Client: The target is large ribosomal subunit protein uL13 from the Parcubacteria group.

Target sequence: MEHTTIEATGKKIGRLASEIAILLMGKNRPDFARNAIPNIKVKVTNASKISVTSKKMDNEVYKNYSGYPGGLKERPMKKVVADKGMKEVLRIAIKGMLPKNKLRDRMMKNLIISE

Starting antibody Fv: VH: DVQLQESGPSLVKPSQTLSLTCSVTGDISTIEEWSWIRKFPGNRLEYMGYVDVDGDTFYNPSLKSRISITRDTSKNQYYLDLNSVTTEDTATYYCANDYFDYWGQGTLVTVSA VL: DIVLTQSPATLSVTPGNSVSLSCRASQSVSFYLHWYQQKSHESPRLLIKYISIRESGIPSRFRGRGRGTRFRLSINSVETEDFGMYFCQQSQTLLRTFGGGTKLEIK

The two are predicted to dock like this:
């Protein structure tokens, strides 16, 4: 089991999320395989200190479908930060950069985000 | 594709302010930071700092009392001001994007009386 | 500051042979270790990012490996265009730092 700690202070959220996704998939490893989850734990520290542009904070919107007609839900990034903190915004960004397959939720279990 | 080019004086006297411009062309829509890096005689590279899309800055602590990095987004230009220079500030100065995959050509600045 | 120590300072090689360049960090940089080539009168060129990922257009003879504090750049079957300076750089912290460089020169 490999353990990696990432210091989030001052890092831009989009870049940070793509870097963490690379780690969770194992793309930086010689034994990378598209259908395998690497034996790794990724811990992010100081997620509350992540840098997000004011344009993204005000304009980024997250969408959820409830599965019913008219069930689209939209939440601004600003509200997600207010309700659940920067760690949830980062988690959403990372999840969106992982392959949309049955392994994605399992990869996300290898991720621990501390504020 | 993105191109960066440094411009400014090649000779600056001690105690003066070194002022350089980074002119950027191409699609910069995904770039969030513009950095300045310098290379001293003897091939030592030093990161100087950045300015981001909101105008926020980060400066190398060794330079923080002397350095200012600013921008003019209408011109796609990014500026380095380094105050109170000495001969130890003689270097080739580069600008670069956030991932350091685009660099300007570099400009040699000599600080000499 | 995170100090990156590169060795050797100079490496002489006959074209066609393989080489390995070392970079050691004073503390862990996680996977935030990158390699650059700089030829005379040129700007640095990104070769390898995040330990082992080749930048687009970089020949497969360039390979990076390592973890934590110890990293290596390998060049298999050195070609004449490969001679020049090589730098490692870390981005674990906002204050990026570079190694002192290894000069790769013809033997």
């Amino acid at each position: 089991m490999e353990h990696t700690t990432i210091e989030a202070t001052g890092k831009k959220i989009g870049r940070l999320a793509s870097e963490i996704a690379i780690l969770l998939m194992g793309k930086n490893r010689p034994d990378f395989a598209r259908n395998a989850i690497p034996n790794i734990k990724v811990k992010v520290t100081n997620a509350s200190k992540i840098s997000v542009t004011s344009k993204k904070m005000d304009n980024e919107v997250y969408k959820n479908y409830s599965g019913y007609p008219g069930g689209l839900k939209e939440r601004p990034m600003k509200k997600v930060v207010a309700d659940k903190g920067m760690k949830e915004v980062l988690r959403i960004a990372i999840k969106g950069m992982l392959p949309k397959n049955k392994l994605r939720d399992r990869m996300m279990k290898n991720l621990i985000i501390s504020e | 594709d993105v191109q960066l080019q440094e411009s400014g004086p090649s000779l600056v006297k001690p105690s003066q302010t070194l002022s350089l411009t980074c002119s950027v062309t191409g699609d910069i829509s995904t770039i969030e930071e513009w950095s300045w890096i310098r290379k001293f005689p003897g091939n030592r590279l030093e990161y100087m700092g950045y300015v981001d899309v909101d105008g926020d800055t980060f400066y190398n602590p060794s330079l923080k009392s002397r350095i200012s990095i600013t921008r003019d987004t209408s011109k796609n230009q990014y500026y380095l001001d380094l105050n109170s220079v000495t001969t130890e500030d003689t270097a080739t100065y580069y600008c670069a994007n956030d991932y350091f995959d685009y660099w300007g050509q570099g400009t040699l600045v000599t600080v000499s009386a | 500051d995170i100090v990156l120590t590169q060795s050797p300072a100079t490496l002489s090689v006959t074209p066609g042979n393989s080489v390995s360049l070392s970079c050691r960090a004073s503390q862990s940089v996680s996977f935030y270790l990158h390699w650059y080539q700089q030829k005379s009168h040129e700007s640095p060129r990104l070769l390898i990012k995040y330990i082992s990922i080749r930048e687009s257009g970089i020949p497969s003879r360039f390979r990076g490996r390592g973890r934590g504090t110890r990293f290596r750049l390998s060049i298999n079957s050195v070609e004449t265009e490969d001679f020049g300076m090589y730098f490692c750089q870390q981005s674990q912290t906002l204050l990026r730092t570079f190694g002192g460089g290894t000069k790769l020169e013809i033997k």

Consultant: Every structure and binding effect here comes from computational prediction, not measurement.

Client: Numbering each chain sequentially, is heavy-chain Asp54Tyr with light-chain Gln92Asp worth synthesizing for tighter binding?

Consultant: No, it is predicted to bind worse. Heavy-chain Tyr54 packs against target Thr53 and Lys56 but loses the aspartate's hydrogen bonds to target Ser54. Light-chain Asp92 adds a salt bridge to target Lys11, while neighboring Ser91 loses its backbone hydrogen bond there. The losses may outweigh the new charge pair.

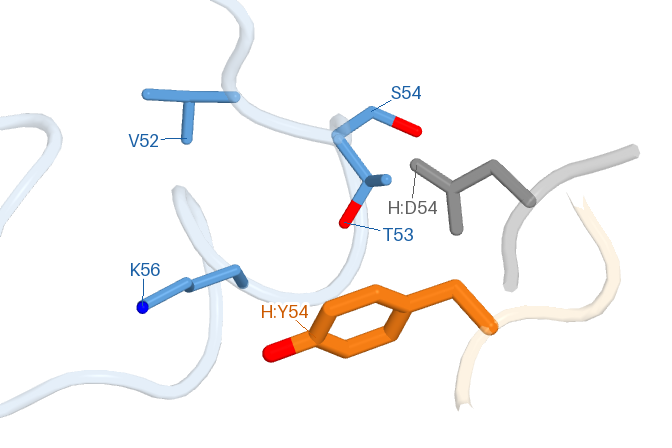
Heavy-chain Asp54Tyr near target Thr53, Ser54 and Lys56, with the old side chain gray, the new one orange and the target blue. These views use one predicted model apiece and draw its polar contacts as dashes; some don't hold up in repeat predictions, and the text doesn't count them.

Client: Will the target be held less tightly after heavy-chain Ile28Thr and light-chain Tyr32Arg?

Consultant: Yes, less tightly, by prediction. Light-chain Tyr32 packs on target Ile6 and Glu19 and hydrogen-bonds to the latter. Arginine forms a salt bridge with Glu19, but leaves Ile6 and brings positive charge near target Lys11. Heavy-chain position 28 makes no lasting contact either way, and neither substitution can be blamed alone.

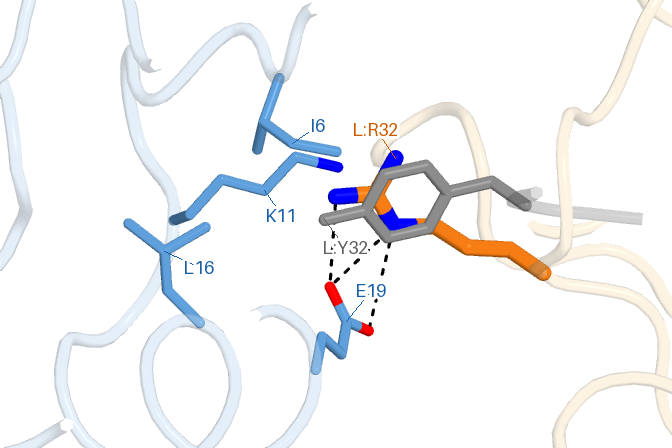
Light-chain Tyr32Arg near target Ile6, Lys11 and Glu19.

Client: Does heavy-chain Tyr50Phe with light-chain Tyr32Gly, Tyr50Trp and Leu94Ser bind more tightly or more loosely than the current lead?

Consultant: Far more loosely, the prediction says, with no reliable placement on the target. The design removes both light-chain tyrosines that hydrogen-bond to target Glu19, a plausible cause, and the leucine resting on target Gly10.

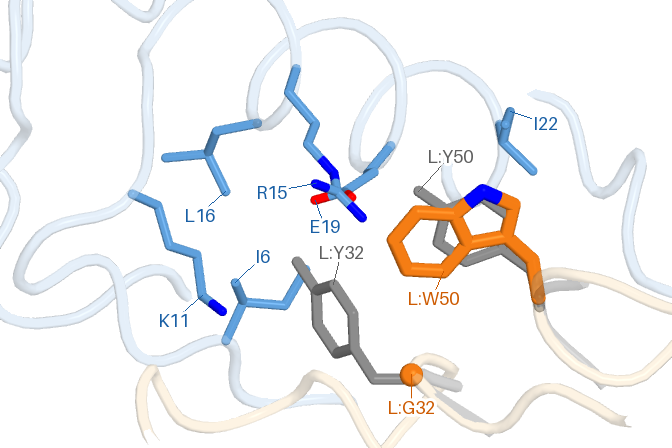
Light-chain Tyr50Trp and Tyr32Gly, overlaid on the earlier pose, near target Ile6, Glu19 and Ile22.

Client: Is heavy-chain Asp52Glu with light-chain Tyr50Phe worse than the current lead?

Consultant: Yes, predicted binding is much worse, and the arrangement is uncertain. Heavy-chain Asp52 forms a salt bridge with target Lys12; glutamate keeps the charge but is longer. Phenylalanine lacks the hydroxyl that light-chain Tyr50 offers target Glu19. Either conservative change could upset a precise fit.

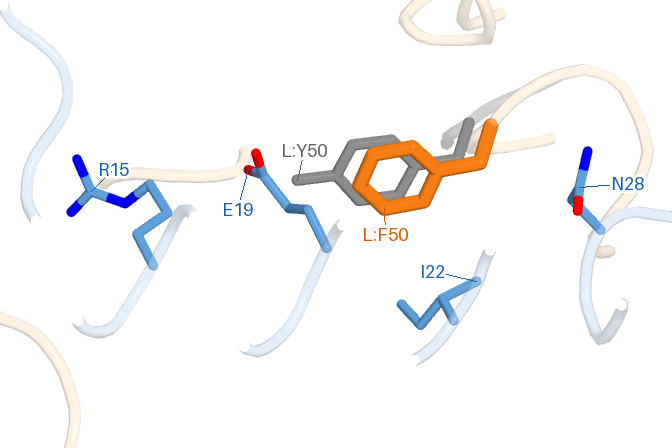
Light-chain Tyr50Phe near target Arg15, Glu19 and Ile22.

Client: I'm thinking about heavy-chain Asp52His and Asp54Tyr with light-chain Tyr32Ser. Worth it?

Consultant: Probably not; binding is predicted to fall sharply, with no dependable pose. The heavy chain gives up the acids facing target Lys12 and Ser54, and serine is probably too short to cover target Ile6 and Glu19.

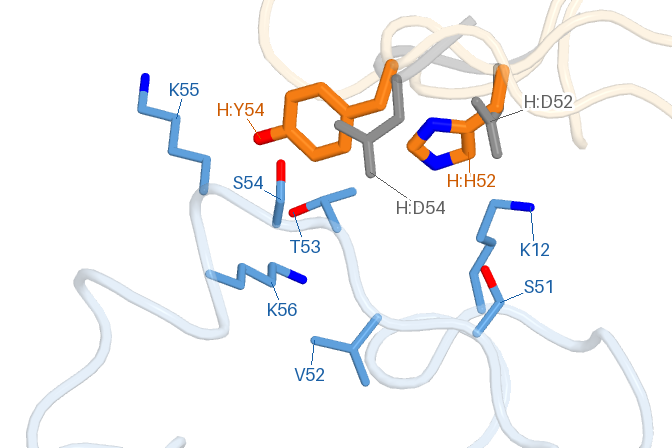
Heavy-chain Asp54Tyr and Asp52His, overlaid on the earlier pose, near target Lys12, Thr53 and Ser54.

Client: Is light-chain Tyr32Ser, Ser52Leu, Gln92Phe and Leu94Ile a design worth making?

Consultant: No, it is expected to bind far worse, and its position is unresolved. It again removes the ring on target Glu19, and puts greasy side chains where light-chain Ser52 and the Gln92 backbone hydrogen-bond to target Asn28 and Lys11. Their separate effects are unknown.

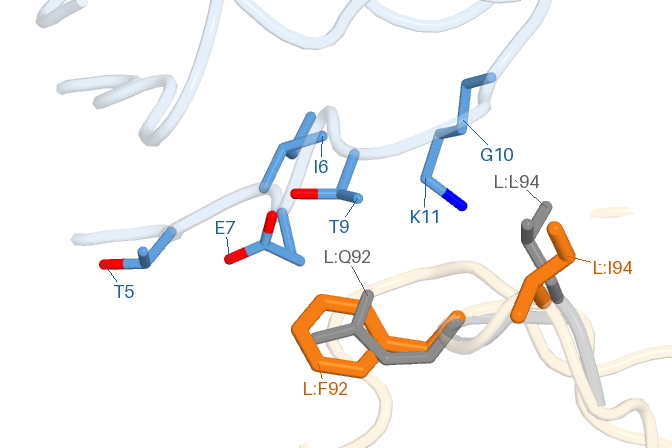
Light-chain Leu94Ile and Gln92Phe, overlaid on the earlier pose, near target Gly10 and Lys11.

Client: Will binding weaken after heavy-chain Asp54Asn with light-chain Phe31Glu and Ile51Leu?

Consultant: Yes, greatly, in the prediction, which cannot place the complex reliably. Light-chain Phe31 lies against target Glu19, Ile22, Leu23 and Asn28, so glutamate would put a charge beside hydrophobic residues and another acid. Heavy-chain Asn54 also removes the charge facing target Ser54, while light-chain Ile51 only grazes the target.

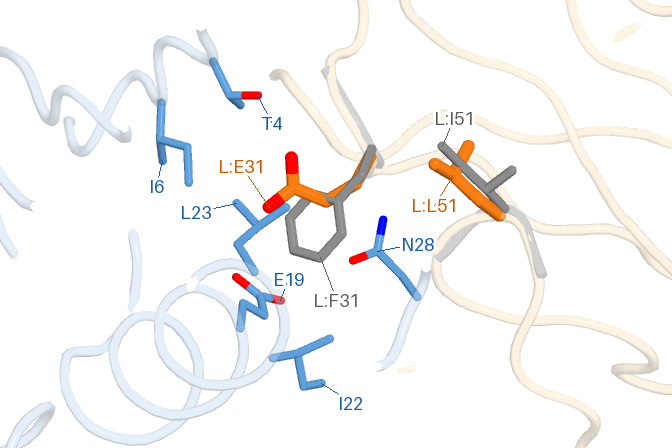
Light-chain Phe31Glu and Ile51Leu, overlaid on the earlier pose, near target Glu19, Ile22, Leu23 and Asn28.

Client: Tighter or looser with heavy-chain Asp54Tyr plus light-chain Ile53Val and Thr93Ala?

Consultant: Much looser, as modelled, without a trustworthy pose. Losing the aspartate that bonds to target Ser54 is again a suspect. The light-chain substitutions trim a side chain on target Ile22 and Asn28 and another that just brushes target Lys11.

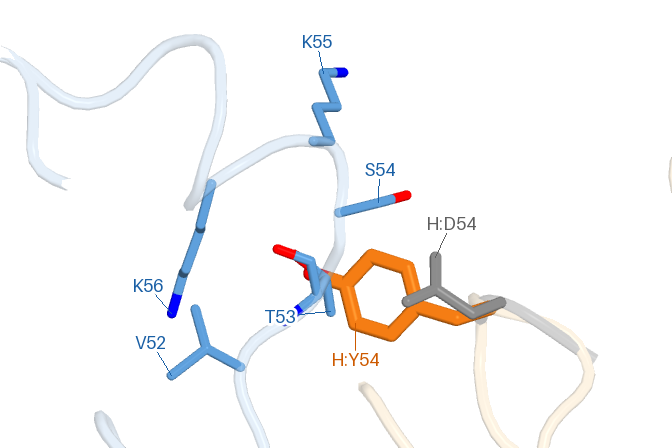
Heavy-chain Asp54Tyr, overlaid on the earlier pose, near target Thr53, Ser54 and Lys56.

Client: Is heavy-chain Asp54Leu and Tyr99His with light-chain Tyr50Asn a worse binder?

Consultant: Yes, far worse by prediction, with no settled arrangement. Leucine's side chain cannot hydrogen-bond to target Ser54, histidine offers target Arg15 a smaller ring, and asparagine may not reach target Glu19.

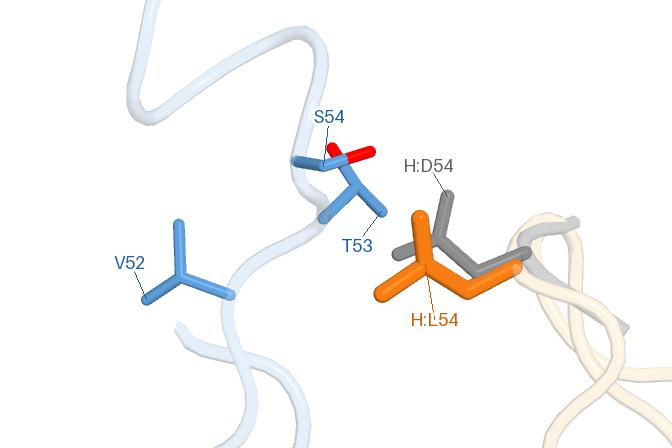
Heavy-chain Asp54Leu, overlaid on the earlier pose, near target Thr53 and Ser54.

Client: I'm considering light-chain Tyr32Arg, Ser52Ala and Ile53Val. Worth it?

Consultant: Probably, yes. A gain is predicted, and this becomes the current lead. Light-chain Arg32 pairs with target Glu19, still close to target Lys11. Ala52 packs on target Asn28 instead of hydrogen-bonding to it, and Val53 shifts from target Ile22 and Asn28 to Lys27. Light-chain backbone bonds to Lys11 disappear, so the contacts don't fully explain the gain. Arg32 and Val53 each appeared in poorer designs, suggesting that the combination matters.

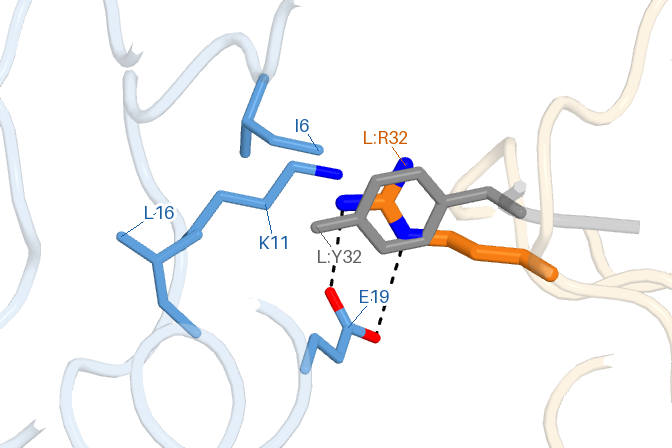
Light-chain Tyr32Arg beside target Ile6, Lys11 and Glu19.

Client: Is heavy-chain Ile28Thr, Tyr50Trp and Phe58Leu worth synthesizing?

Consultant: Probably not; predicted binding looks unchanged, so the current lead stays. None of these positions steadily touches the target beforehand, and Trp50 only skims target Lys12. Light-chain Gln92 regains its backbone bond to target Lys11, without evident benefit.

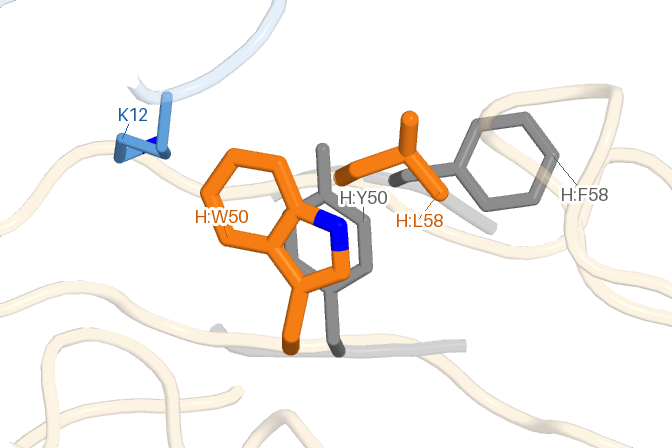
Heavy-chain Tyr50Trp and Phe58Leu with target Lys12.

Client: Will the grip loosen after heavy-chain Glu32Tyr and Asp98His with light-chain Phe31Asp?

Consultant: Yes, a large drop is predicted, and the pose is unreliable. The design sacrifices heavy-chain Glu32's salt bridge to target Lys56 and the light-chain ring now covering target Ile6, Glu19 and Leu23. Heavy-chain Asp98 bonds to target Arg15 through its backbone, so that side chain's role is less clear.

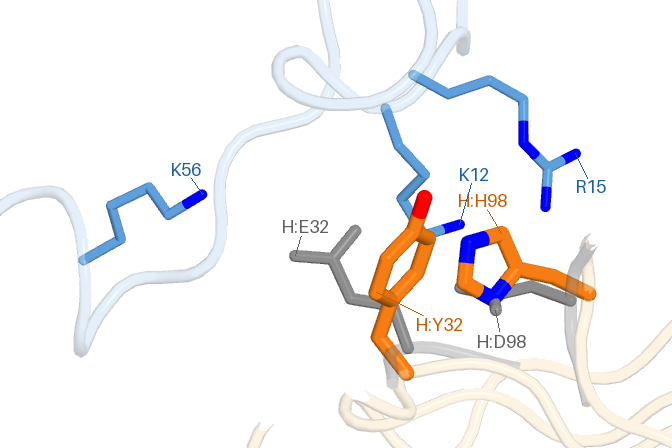
Heavy-chain Glu32Tyr and Asp98His, overlaid on the earlier pose, near target Lys12, Arg15 and Lys56.

Client: Does heavy-chain Tyr99Glu with light-chain Arg32Ser and Tyr50Ala bind more tightly or more loosely?

Consultant: Far more loosely, as computed, with no convincing placement. Target Glu19 loses both its salt-bridge partner and its tyrosine hydrogen bond. Glutamate could in principle pair with target Arg15, but it replaces the ring packed there.

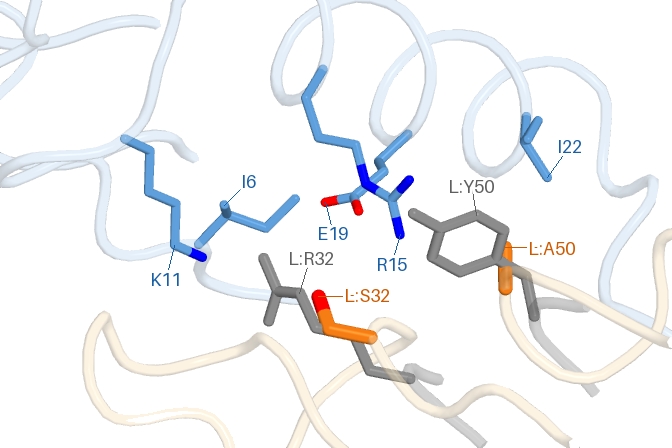
Light-chain Tyr50Ala and Arg32Ser near target Arg15, Glu19 and Ile22.

Client: Is heavy-chain Ile28Thr, Tyr50Trp and Phe58Leu with light-chain Arg96Pro worse than the current lead?

Consultant: No, it is predicted to be better, and all four carry forward. The heavy-chain trio was neutral alone, which points to Arg96Pro. Light-chain Arg96 sits near target Arg15, whereas proline makes no steady contact, so the likely benefit is relief of charge repulsion. Heavy-chain Glu33 also recovers its packing on target Lys12.

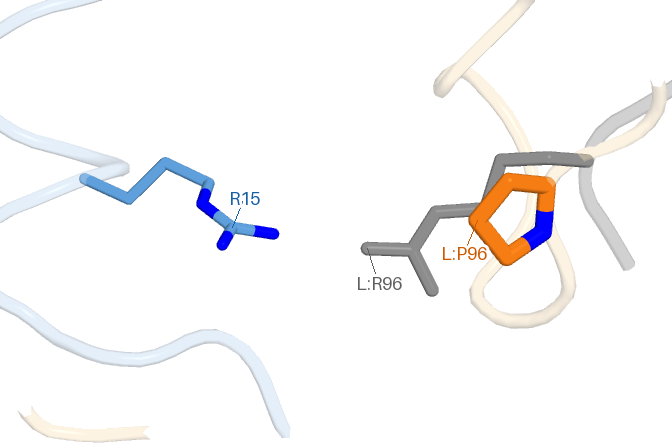
Light-chain Arg96Pro near target Arg15.

Client: What about heavy-chain Asp98Gln with light-chain Arg32Val and Ala52Trp?

Consultant: Probably not worth it; binding is predicted to fall steeply, leaving the pose in doubt. Valine cannot form a salt bridge with target Glu19, tryptophan may crowd target Asn28 where alanine fits, and glutamine removes an acid near target Arg15.

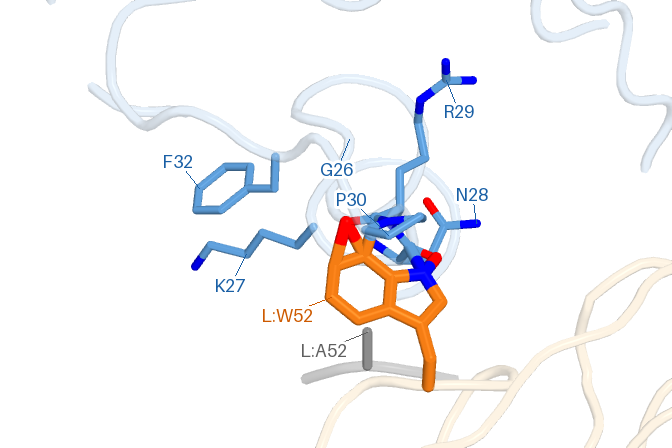
Light-chain Ala52Trp near target Lys27, Asn28 and Arg29.

Client: Is heavy-chain Asp56Asn with light-chain Leu94Gln worth making?

Consultant: Yes, likely worth it: tighter binding is predicted, making this the current lead. Neither position holds a steady target contact before or after, so the contacts don't explain the gain.

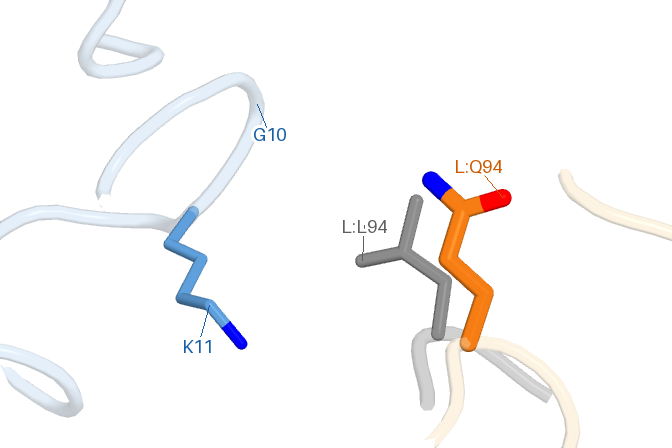
Light-chain Leu94Gln near target Gly10 and Lys11.

Client: Will the target be bound less tightly after heavy-chain Glu32Trp and light-chain Ala52Val?

Consultant: Yes, much less tightly in the prediction, with no credible pose. Tryptophan cannot replace the salt bridge to target Lys56, and branched valine may fit poorly against target Asn28.

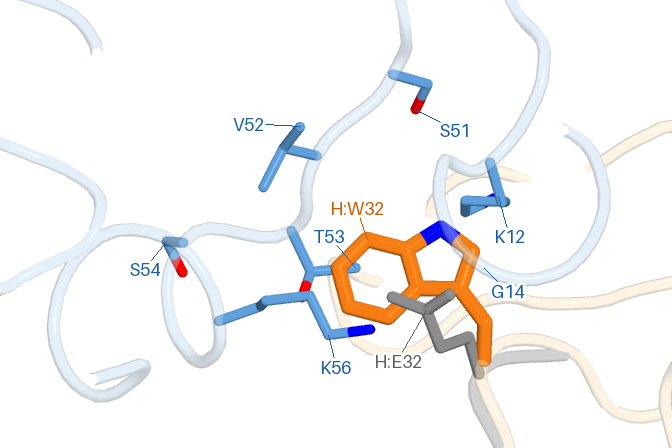
Heavy-chain Glu32Trp, overlaid on the earlier pose, near target Lys12, Thr53 and Lys56.

Client: Tighter or looser with heavy-chain Asp54Gln plus light-chain Phe31Leu and Tyr50Glu?

Consultant: Much looser, by prediction, and the placement is uncertain. Light-chain Glu50 would face target Glu19 with a like charge, and Leu31 offers less surface to target Ile6 and Leu23. Heavy-chain Gln54 may be too long to keep the bonds to target Ser54.

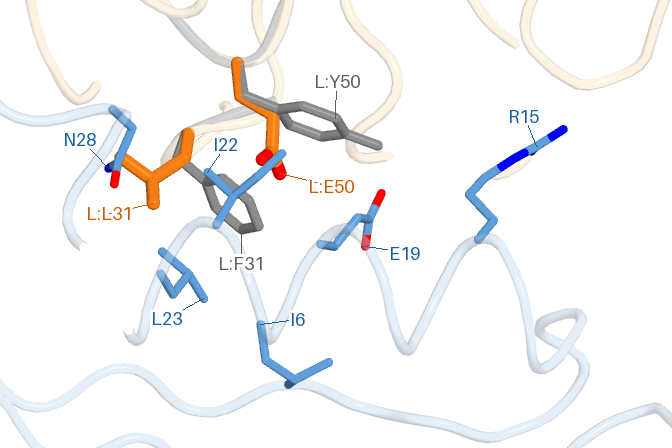
Light-chain Tyr50Glu and Phe31Leu, overlaid on the earlier pose, near target Ile6, Glu19, Ile22 and Leu23.

Client: Which design comes out best overall?

Consultant: The one carrying heavy-chain Ile28Thr, Tyr50Trp, Asp56Asn and Phe58Leu with light-chain Tyr32Arg, Ser52Ala, Ile53Val, Leu94Gln and Arg96Pro. It is predicted to bind far better than the start, with a confidently modelled interface.

Its sequence: VH: DVQLQESGPSLVKPSQTLSLTCSVTGDTSTIEEWSWIRKFPGNRLEYMGWVDVDGNTLYNPSLKSRISITRDTSKNQYYLDLNSVTTEDTATYYCANDYFDYWGQGTLVTVSA VL: DIVLTQSPATLSVTPGNSVSLSCRASQSVSFRLHWYQQKSHESPRLLIKYIAVRESGIPSRFRGRGRGTRFRLSINSVETEDFGMYFCQQSQTQLPTFGGGTKLEIK

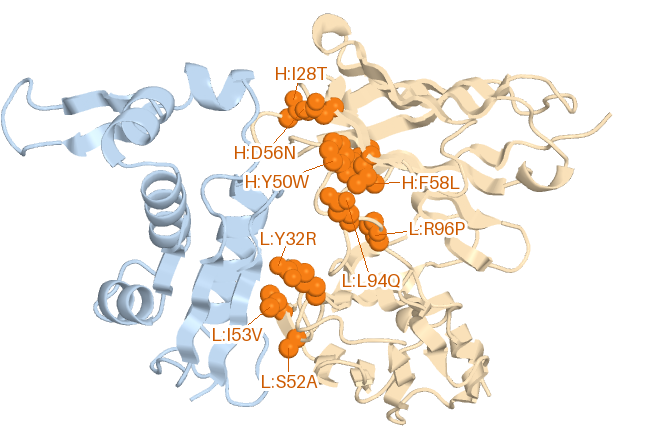
The whole final complex, with the target pale blue, the binder pale orange and side chains that differ from the start as orange spheres.

Client: What does this target want from a binder?

Consultant: The predictions favor heavy-chain acids facing its basic residues: Glu32 for target Lys56, Glu33 for Lys12 and Arg15, and Asp52 for Lys12. Heavy-chain Asp54 hydrogen-bonds to target Ser54, Val53 packs on target Thr53, and Tyr99 and the Asp98 backbone hold target Arg15.

On the light chain, they favor Arg32 and Tyr50 as polar partners for target Glu19, the Phe31 ring over target Ile6 and Leu23, and compact Ala52 and Val53 against target Asn28 and Lys27.

They argue against positive charge at light-chain 96, acids at light-chain 31 or 50, short side chains at light-chain 32, bulk at light-chain 52, and replacing heavy-chain Glu32, Asp52 or Asp54. Only the first is isolated by a comparison; the rest are inferences from substitutions made together.